# Mutating a minibinder against a mycobacterial DUF3303 protein

Our target was a DUF3303 domain-containing protein from Mycobacterium.

Target sequence: MTKSAQALVCFLVEWYQGGPIGLSADDAAVHLLRAASASERLGEPVDLVLVLTMPADSTLFAVFTSADVEAVIHACQRAGWPADRITADVQPWLPAGNPCDGAAVR

Starting binder: MRFFRRSFTADNPEEAEVEIQRLIRAIEEVFAEAARSAGGEEAERIRRLYRQIIQRLQIILQIIRRRGGRVVVHLVIRIRN

This is the structural model for those sequences.
């Protein structure tokens, strides 16, 4: 089996400085959609889900979906907007965990 | 259709929370319909993706509550077979 079992993961990306700051949410979204299209053409599919700006704080957020965080990192770099922070999917897989009902943690 | 789009501006955290909850419901409807059409393993993937998107929106809501201020949102979801 290739990637059929791999779920798409949702990533939160944040920028606090640089080129995206000062752009309207529309302009930022257009730019990031172009970057996502380029990543898809290069075989690293990434979908933009949401762009959110907080103008008073000069902060840009974006949510992407992808099978791989590296695809998101590369898309942001190709956009010329390297991410300041990415919140990846955090699923605690603890080898010595203490599950509630004694079943294996899944 | 190809894209599901929504946008809004909220002047304060309370308005932002109301609009984001409305957005969550709209996303839920889109993903539920996509999961019904897909069936099987594809439906399970779509439901998992939905849950992860909602989780990220909850993180964003926490950030909005802490920072406050004006918020501008553009949502884009590609609707495919």
């Amino acid at each position: 089996m290739t990637k059929s079992a791999q779920a798409l993961v949702c990533f939160l990306v944040e920028w606090y400085q640089g080129g995206p700051i000062g752009l309207s949410a529309d302009d930022a979204a257009v730019h990031l959609l172009r970057a996502a299209s380029a990543s898809e053409r290069l075989g690293e599919p990434v979908d933009l889900v949401l762009v959110l700006t907080m103008p008073a704080d000069s902060t840009l957020f974006a949510v992407f979906t992808s099978a791989d965080v590296e695809a998101v990192i590369h898309a942001c770099q190709r956009a010329g907007w390297p991410a300041d922070r990415i919140t990846a999917d955090v699923q605690p897989w603890l080898p010595a965990g203490n599950p509630c009902d004694g079943a294996a943690v899944r | 259709m190809r894209f599901f789009r929504r946008s809004f501006t909220a002047d304060n955290p309370e308005e932002a929370e109301v609009e984001i909850q409305r957005l969550i419901r709209a996303i839920e409807e889109v993903f539920a319909e996509a999961a019904r059409s897909a069936g099987g393993e594809e439906a399970e993937r779509i439901r998992r993706l939905y849950r992860q998107i909602i989780q990220r929106l909850q993180i964003i809501l926490q950030i909005i509550r802490r920072r406050g201020g004006r918020v501008v949102v553009h949502l884009v979801i590609r609707i495919r077979n």

Every structure here was computed, and every verdict on binding came from those predictions rather than from measurement.

## Round 1: Q52M and R67L

We began on the binder's second helix. Gln52 hydrogen-bonded to the backbone of target Cys10, while Arg67 touched target Met54 and hydrogen-bonded to Thr59.

Q52M with R67L was predicted to impair binding, so the starting design remained our baseline. The mutant could not be placed reliably. Losing the side-chain hydrogen bonds may have mattered.

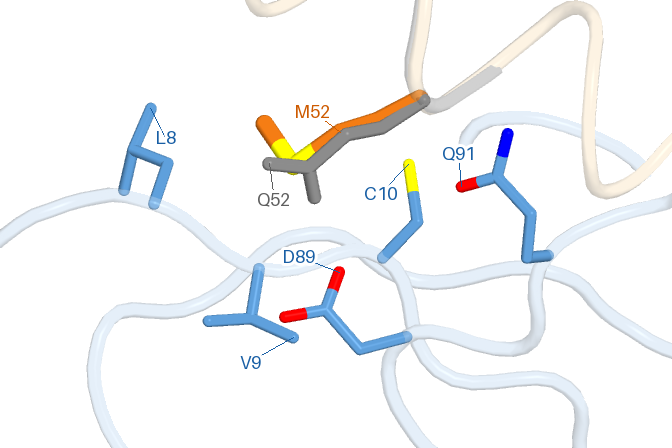
Q52M near target Leu8, Cys10 and Asp89, with the old side chain gray, the new one orange and target residues blue. The close-ups each come from a single predicted structure, whose polar contacts are dashed; the description keeps to bonds found in a majority of the models.

## Round 2: R67Y and H74N

This round replaced Arg67 together with His74, on the binder's second strand, which met target Ala25, Asp26 and the Val51 backbone.

The pair underperformed in silico. With no trustworthy pose, there were no new contacts to explain why.

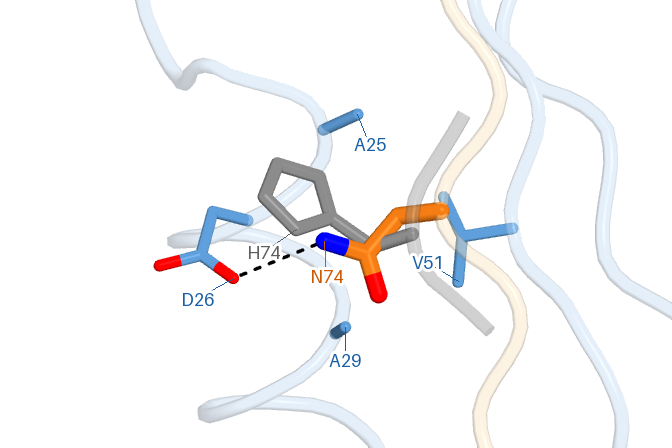
H74N beside target Ala25, Asp26, Ala29 and Val51.

## Round 3: V71A and V72T

On that same strand, Val71 lay against target Leu52 and Met54. Val72 touched target Ala25 and paired with the Thr53 backbone.

The calculation favored these mutations, and both entered the baseline. Ala71 kept Met54, and Thr72 kept valine's contacts. Binder Ile64 now reached target Leu52 and Met54, and Arg67 reached target Asp57. Perhaps the smaller alanine let the helix settle closer, while threonine preserved the branched shape that suits a strand.

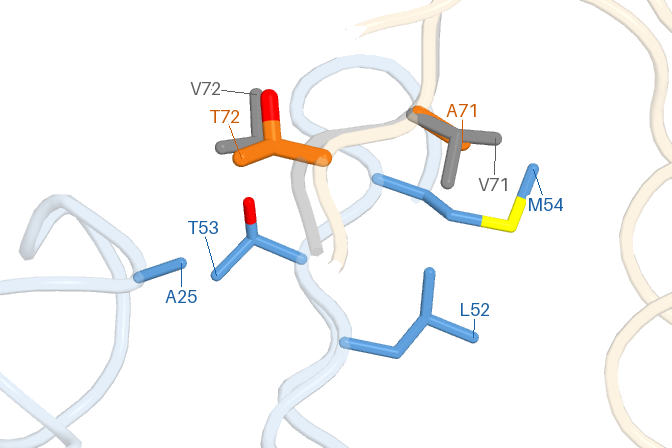
V71A and V72T with target Ala25, Leu52, Thr53 and Met54.

## Round 4: R48Q and R56Q

Next, two helix arginines became glutamines. Arg48 only grazed target Ala7, whereas Arg56 touched target Cys10 and Val63 and hydrogen-bonded to the Cys10 and Ala88 backbones.

Predicted binding improved greatly, making this the baseline. Gln48 had no lasting partner, and Gln56 stayed against Cys10 and Val63 without those hydrogen bonds. Binder Gln55 and Ile59 picked up target Gln91, with Ile59 also reaching Pro92. A shorter, neutral residue may have suited the nonpolar patch better, though neither mutation was tested alone.

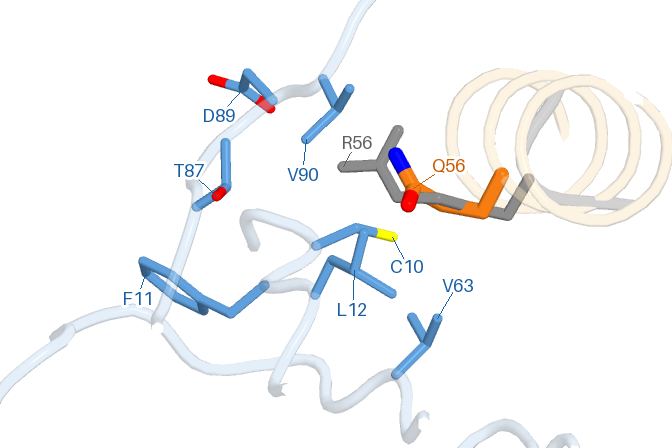
R56Q among target Cys10, Leu12, Val63 and Asp89.

## Round 5: I63T and R80L

Binder Ile63 rested on target Leu52 and Phe61. Arg80, in the binder's tail, formed salt bridges with target Glu40 and Asp47.

By the model, the mutant was far less likely to bind. Thr63 held Phe61 but lost Leu52, and Leu80 found no stable contact. The cost could have come from lost hydrophobic coverage, lost charge pairing, or both.

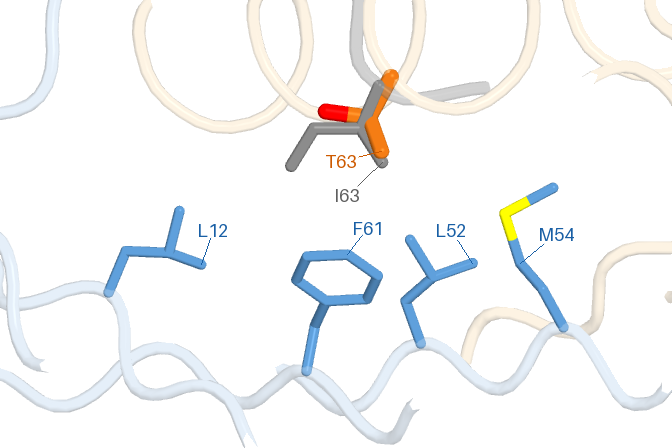
I63T facing target Leu12, Leu52, Met54 and Phe61.

## Round 6: I60M and Q62R

Along the helix, Ile60 covered target Leu50 and Leu52, while Gln62 touched target Pro92 and Trp93, hydrogen-bonding to the latter's backbone.

These mutations were predicted to be harmless but no real help, and the baseline stood. Met60 kept only Leu52, and Arg62 disengaged. Binder Leu57 gained target Leu50, possibly compensating. The Gln62 contacts appeared dispensable here.

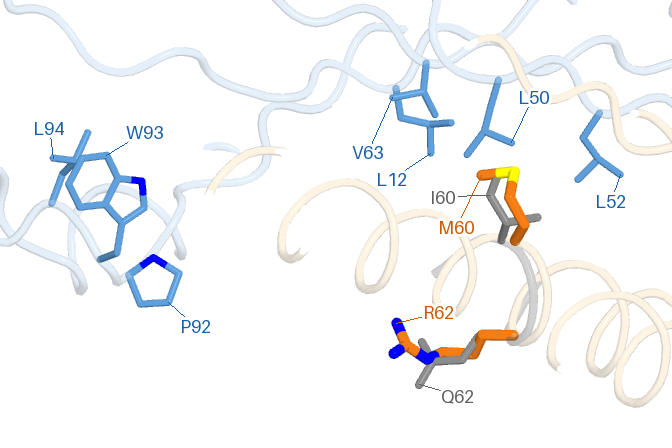
I60M and Q62R with target Leu50, Leu52, Pro92 and Trp93.

## Round 7: Q52Y and Q56L

Here two binder glutamines became more hydrophobic. Gln52 was by now hydrogen-bonded to the backbone of target Leu8, and Gln56 lay against target Cys10 and Val63.

The calculation disfavored the pair. Tyr52 touched target Cys10 and Thr65, and Leu56 touched target Val49 and Val63. That packing apparently did not make up for the missing backbone hydrogen bond.

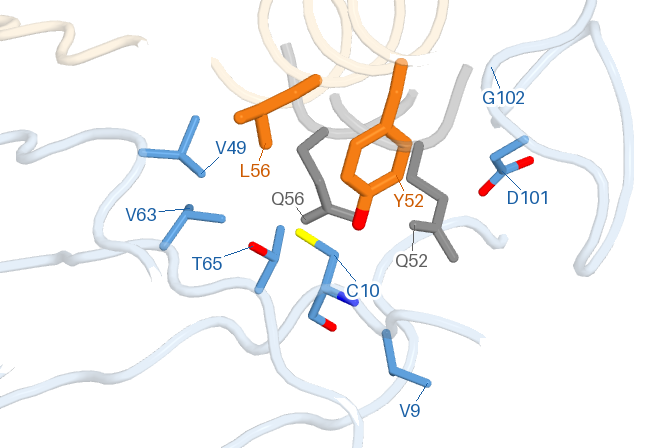
Q52Y and Q56L near target Cys10, Val49, Val63 and Thr65.

## Round 8: Q58F and L75G

Binder Gln58 merely brushed target Pro92, while Leu75, on the strand, sat against target Val49 and Leu50.

This combination underperformed badly in silico, and its placement was uncertain. Glycine removes the side chain and loosens the backbone, so a destabilized strand was one plausible cause, although the phenylalanine could have contributed.

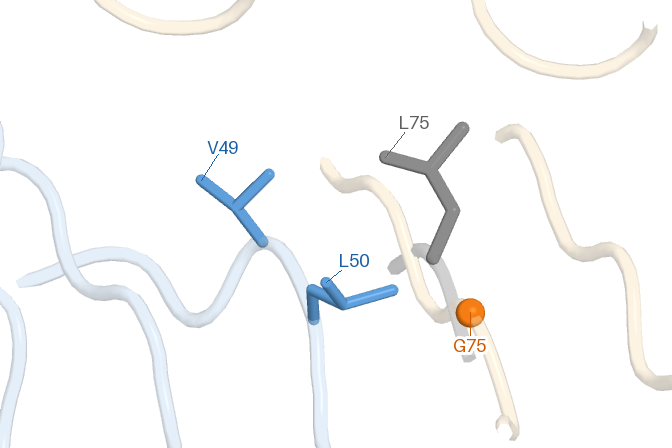
L75G opposite target Val49 and Leu50.

## Round 9: R45K and I60L

Both of these helix mutations were conservative. Arg45 made only glancing contact with target Gln6, and Ile60 covered target Leu50 and Leu52.

Together they were predicted to be harmful. Lys45 had no regular partner, and Leu60 kept both leucines, but binder Ile59 lost target Gln91 and Pro92, and Gln62 also lost Pro92. Different branching at position 60 may have nudged the helix.

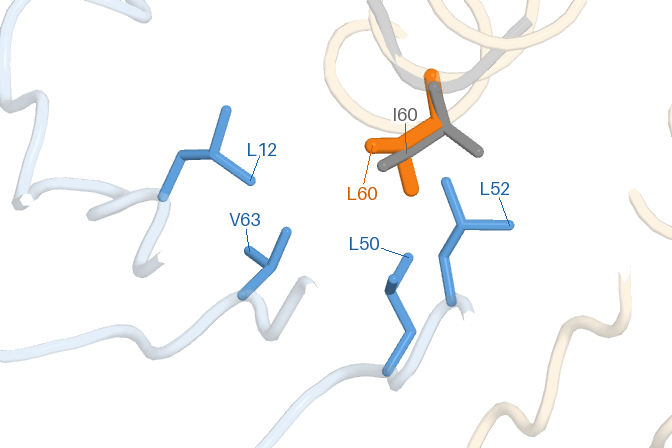
I60L among target Leu12, Leu50, Leu52 and Val63.

## Round 10: I59S and I60L

The same I60L mutation then came with serine in place of binder Ile59, which leaned on target Val90, Gln91 and Pro92.

Computed binding fell sharply. Leu60 again held target Leu50 and Leu52, but Ser59 made no persistent contact, and binder Gln55 lost its hydrogen bond to Gln91. The steeper fall than in round 9 suggested a cost for a small polar residue at 59.

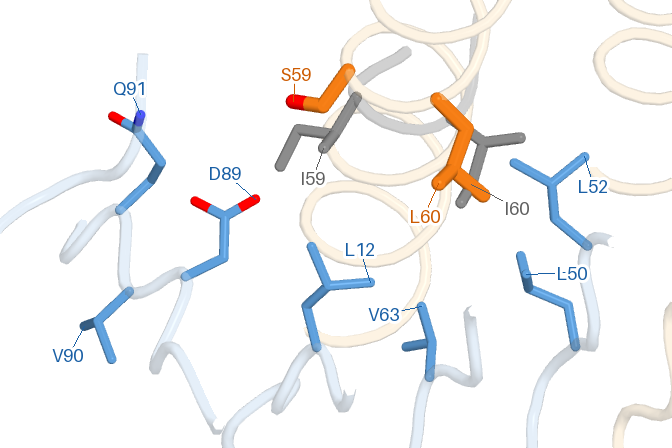
I59S and I60L with target Leu50, Leu52, Val90 and Gln91.

## Round 11: L75Y and V76L

Back on the binder's strand, Leu75 touched target Val49 and Leu50, while Val76 touched target Leu33 and paired with the Val49 backbone.

Enlarging both was strongly disfavored by the calculation. Leu76 preserved valine's contacts, whereas Tyr75 retained only Leu50. Extra bulk may have fitted poorly between the strands, but the modest contact changes did not explain so large a drop.

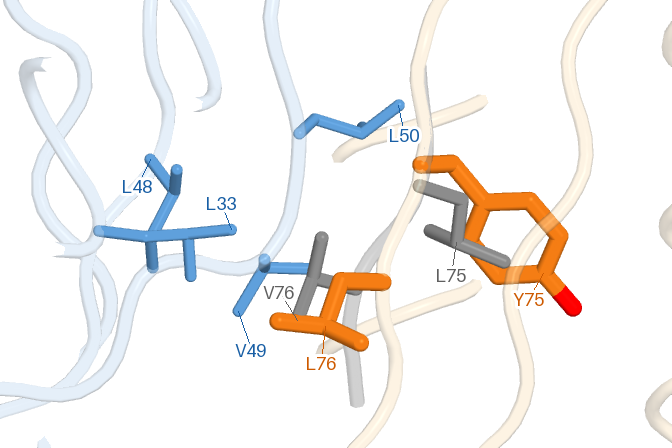
L75Y and V76L against target Leu33, Leu48, Val49 and Leu50.

## Round 12: I59T and V73H

This round put polar residues at binder Ile59, beside target Val90 through Pro92, and Val73, which scarcely reached target Val51 and Leu52.

The model judged binding much less likely. The binder shifted, with His73 against target Leu50 and Leu52 and Thr59 only skimming Val90. Binder Ile60 lost Leu50, so histidine may have intruded on hydrophobic surface that the helix had occupied.

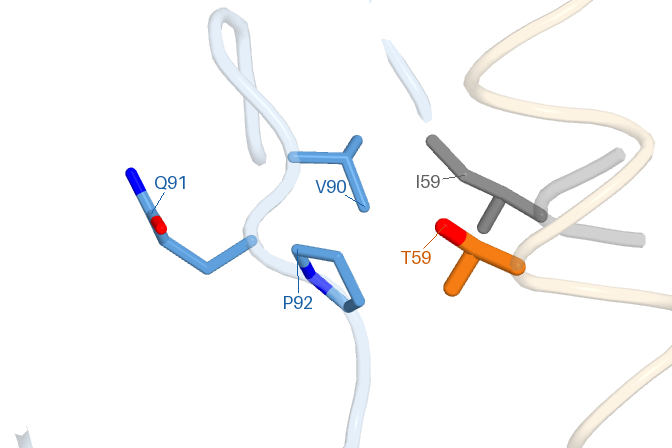
I59T beside target Val90, Gln91 and Pro92.

## Round 13: I63T and R67L

Toward the helix's end, Ile63 contacted target Leu52 and Phe61, and Arg67 lay along target Met54 and salt-bridged to Asp57.

Mutating both was predicted to impair binding severely. Thr63 again lost Leu52, while Leu67 touched Met54 and Asp57 without a charge to offer. As in round 5, the threonine's effect could not be separated from that of a lost salt bridge.

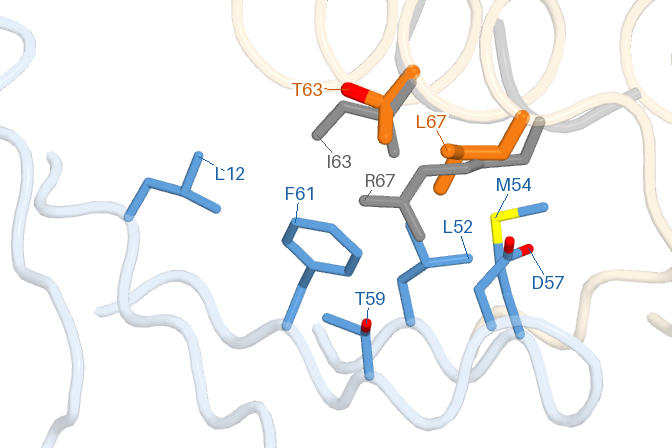
I63T and R67L near target Leu52, Met54, Asp57 and Phe61.

## Round 14: Q55R and L75V

Binder Gln55 hydrogen-bonded to target Gln91 and the Val90 backbone, and touched Pro92. Binder Leu75 sat on target Val49 and Leu50.

This mutant outperformed the baseline in silico and replaced it. Arg55 touched Gln91 and formed a salt bridge with target Asp89, which also accepted a hydrogen bond from binder Gln56. Val75 made only faint contact, but binder Leu57 took up Leu50. The new polar bonds plausibly outweighed the losses, which included binder Ile59's hold on target Val90 through Pro92.

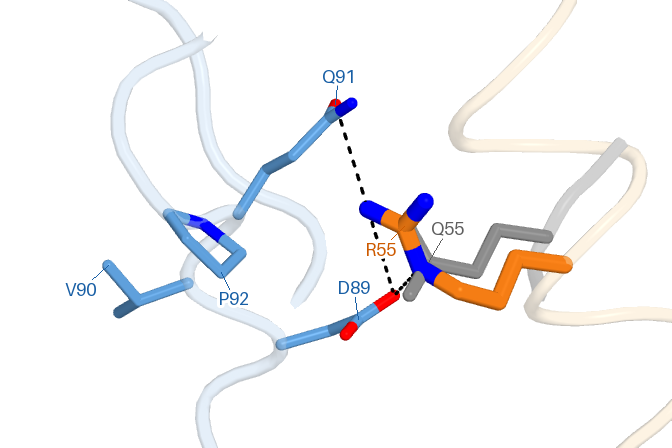
Q55R with target Asp89, Val90, Gln91 and Pro92.

## Round 15: Q52F and R78H

In this baseline, binder Gln52 still bonded to the backbone of target Leu8, and Arg78 hardly engaged target Glu40 and Asp47.

The mutations were predicted to be very harmful. In a shifted pose, Phe52 met target Cys10, Phe11, Leu12, Val63 and Asp89, while His78 met target Leu33 and the Leu48 and Val49 backbones. Binder Ile53, Arg55 and Gln56 each lost packing, so the new contacts seemed to come at the helix's expense.

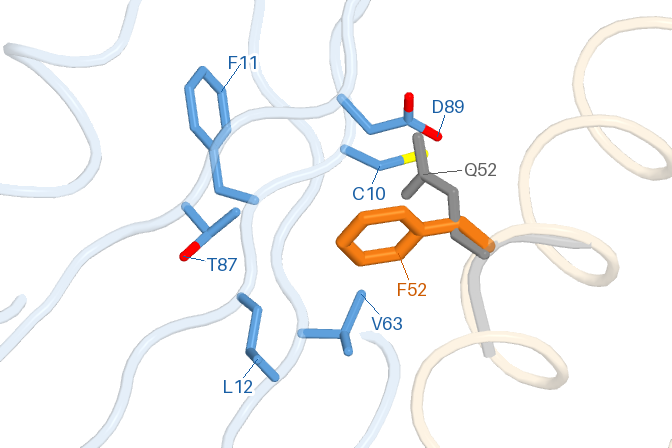
Q52F near target Cys10, Phe11, Leu12 and Asp89, with the old binder laid onto the new pose.

## Round 16: Q52F and H74N

Q52F again replaced the glutamine bonded to target Leu8. Binder His74 rested on target Asp26 and Ala29 and paired with the Val51 backbone.

In silico, this pair underperformed by a wide margin. Phe52 touched target Cys10, Thr65 and Pro92, and Asn74 kept the pairing and hydrogen-bonded to Asp26. Binder Arg55 and Gln56 both lost contacts with target Asp89, again suggesting that a ring at 52 disturbed its neighbors.

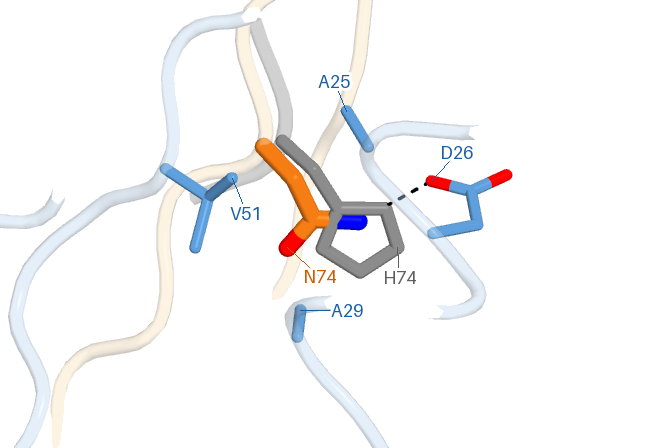
H74N among target Ala25, Asp26, Ala29 and Val51.

## Round 17: H74N and R78H

Both mutations lay on the binder's strand, where His74 touched target Asp26 and Ala29 and Arg78 hovered near target Glu40 and Asp47.

The calculation disfavored them. Asn74 bonded to Asp26 and the target's Val51 backbone but lacked histidine's packing, a possible cause, and His78 only grazed target Leu33 and Asp47. Each mutation had fared worse alongside Q52F, which pointed to phenylalanine as the larger liability.

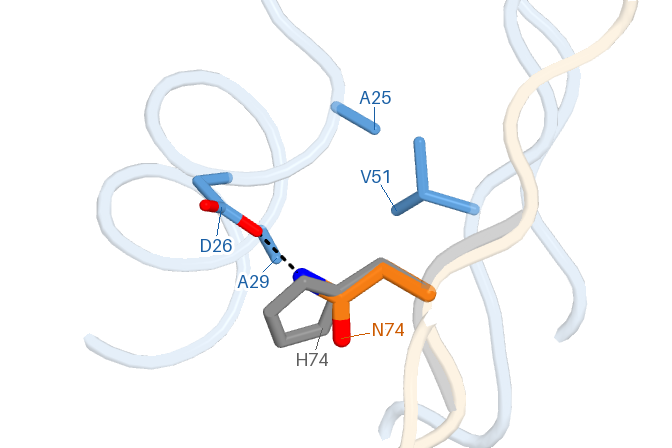
H74N facing target Ala25, Asp26, Ala29 and Val51.

## The design with R48Q, Q55R, R56Q, V71A, V72T and L75V

The best design came from round 14 and also carried the mutations of rounds 3 and 4. Its interface was modelled with confidence, and it was predicted to bind far better than the start.

Final binder: MRFFRRSFTADNPEEAEVEIQRLIRAIEEVFAEAARSAGGEEAERIRQLYRQIIRQLQIILQIIRRRGGRATVHVVIRIRN

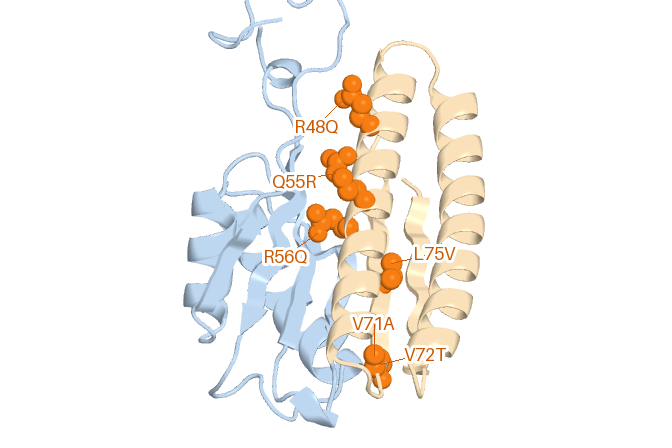
The final complex, with the target pale blue, the binder pale orange and side chains that differ from the start as orange spheres.

## What this target wanted

Because mutations came in pairs, these preferences remained inferences. The predictions favored a binder strand whose Thr72, His74 and Val76 paired with the backbones of target Thr53, Val51 and Val49, while their side chains met target Ala25, Asp26, Ala29 and Leu33. Beside it, the binder's helix laid aliphatic Ile53, Leu57, Ile60, Ile63 and Ile64 over target Val49, Leu50, Leu52, Met54 and Phe61.

Around that core, they favored binder glutamines at 52 and 56, bonding to the target's Leu8 backbone and Asp89. Binder arginines answered the target's acids: 55 for Asp89, 67 for Asp57, and 80 for Glu40 and Asp47. Compact Ala71 and Val75 also suited the binder.

The designs to avoid, by these predictions, put aromatics at binder position 52, glycine or tyrosine at 75, histidine at 73 or 78, asparagine at 74, or small polar residues at 59 or 63, or gave up the salt-bridging arginines.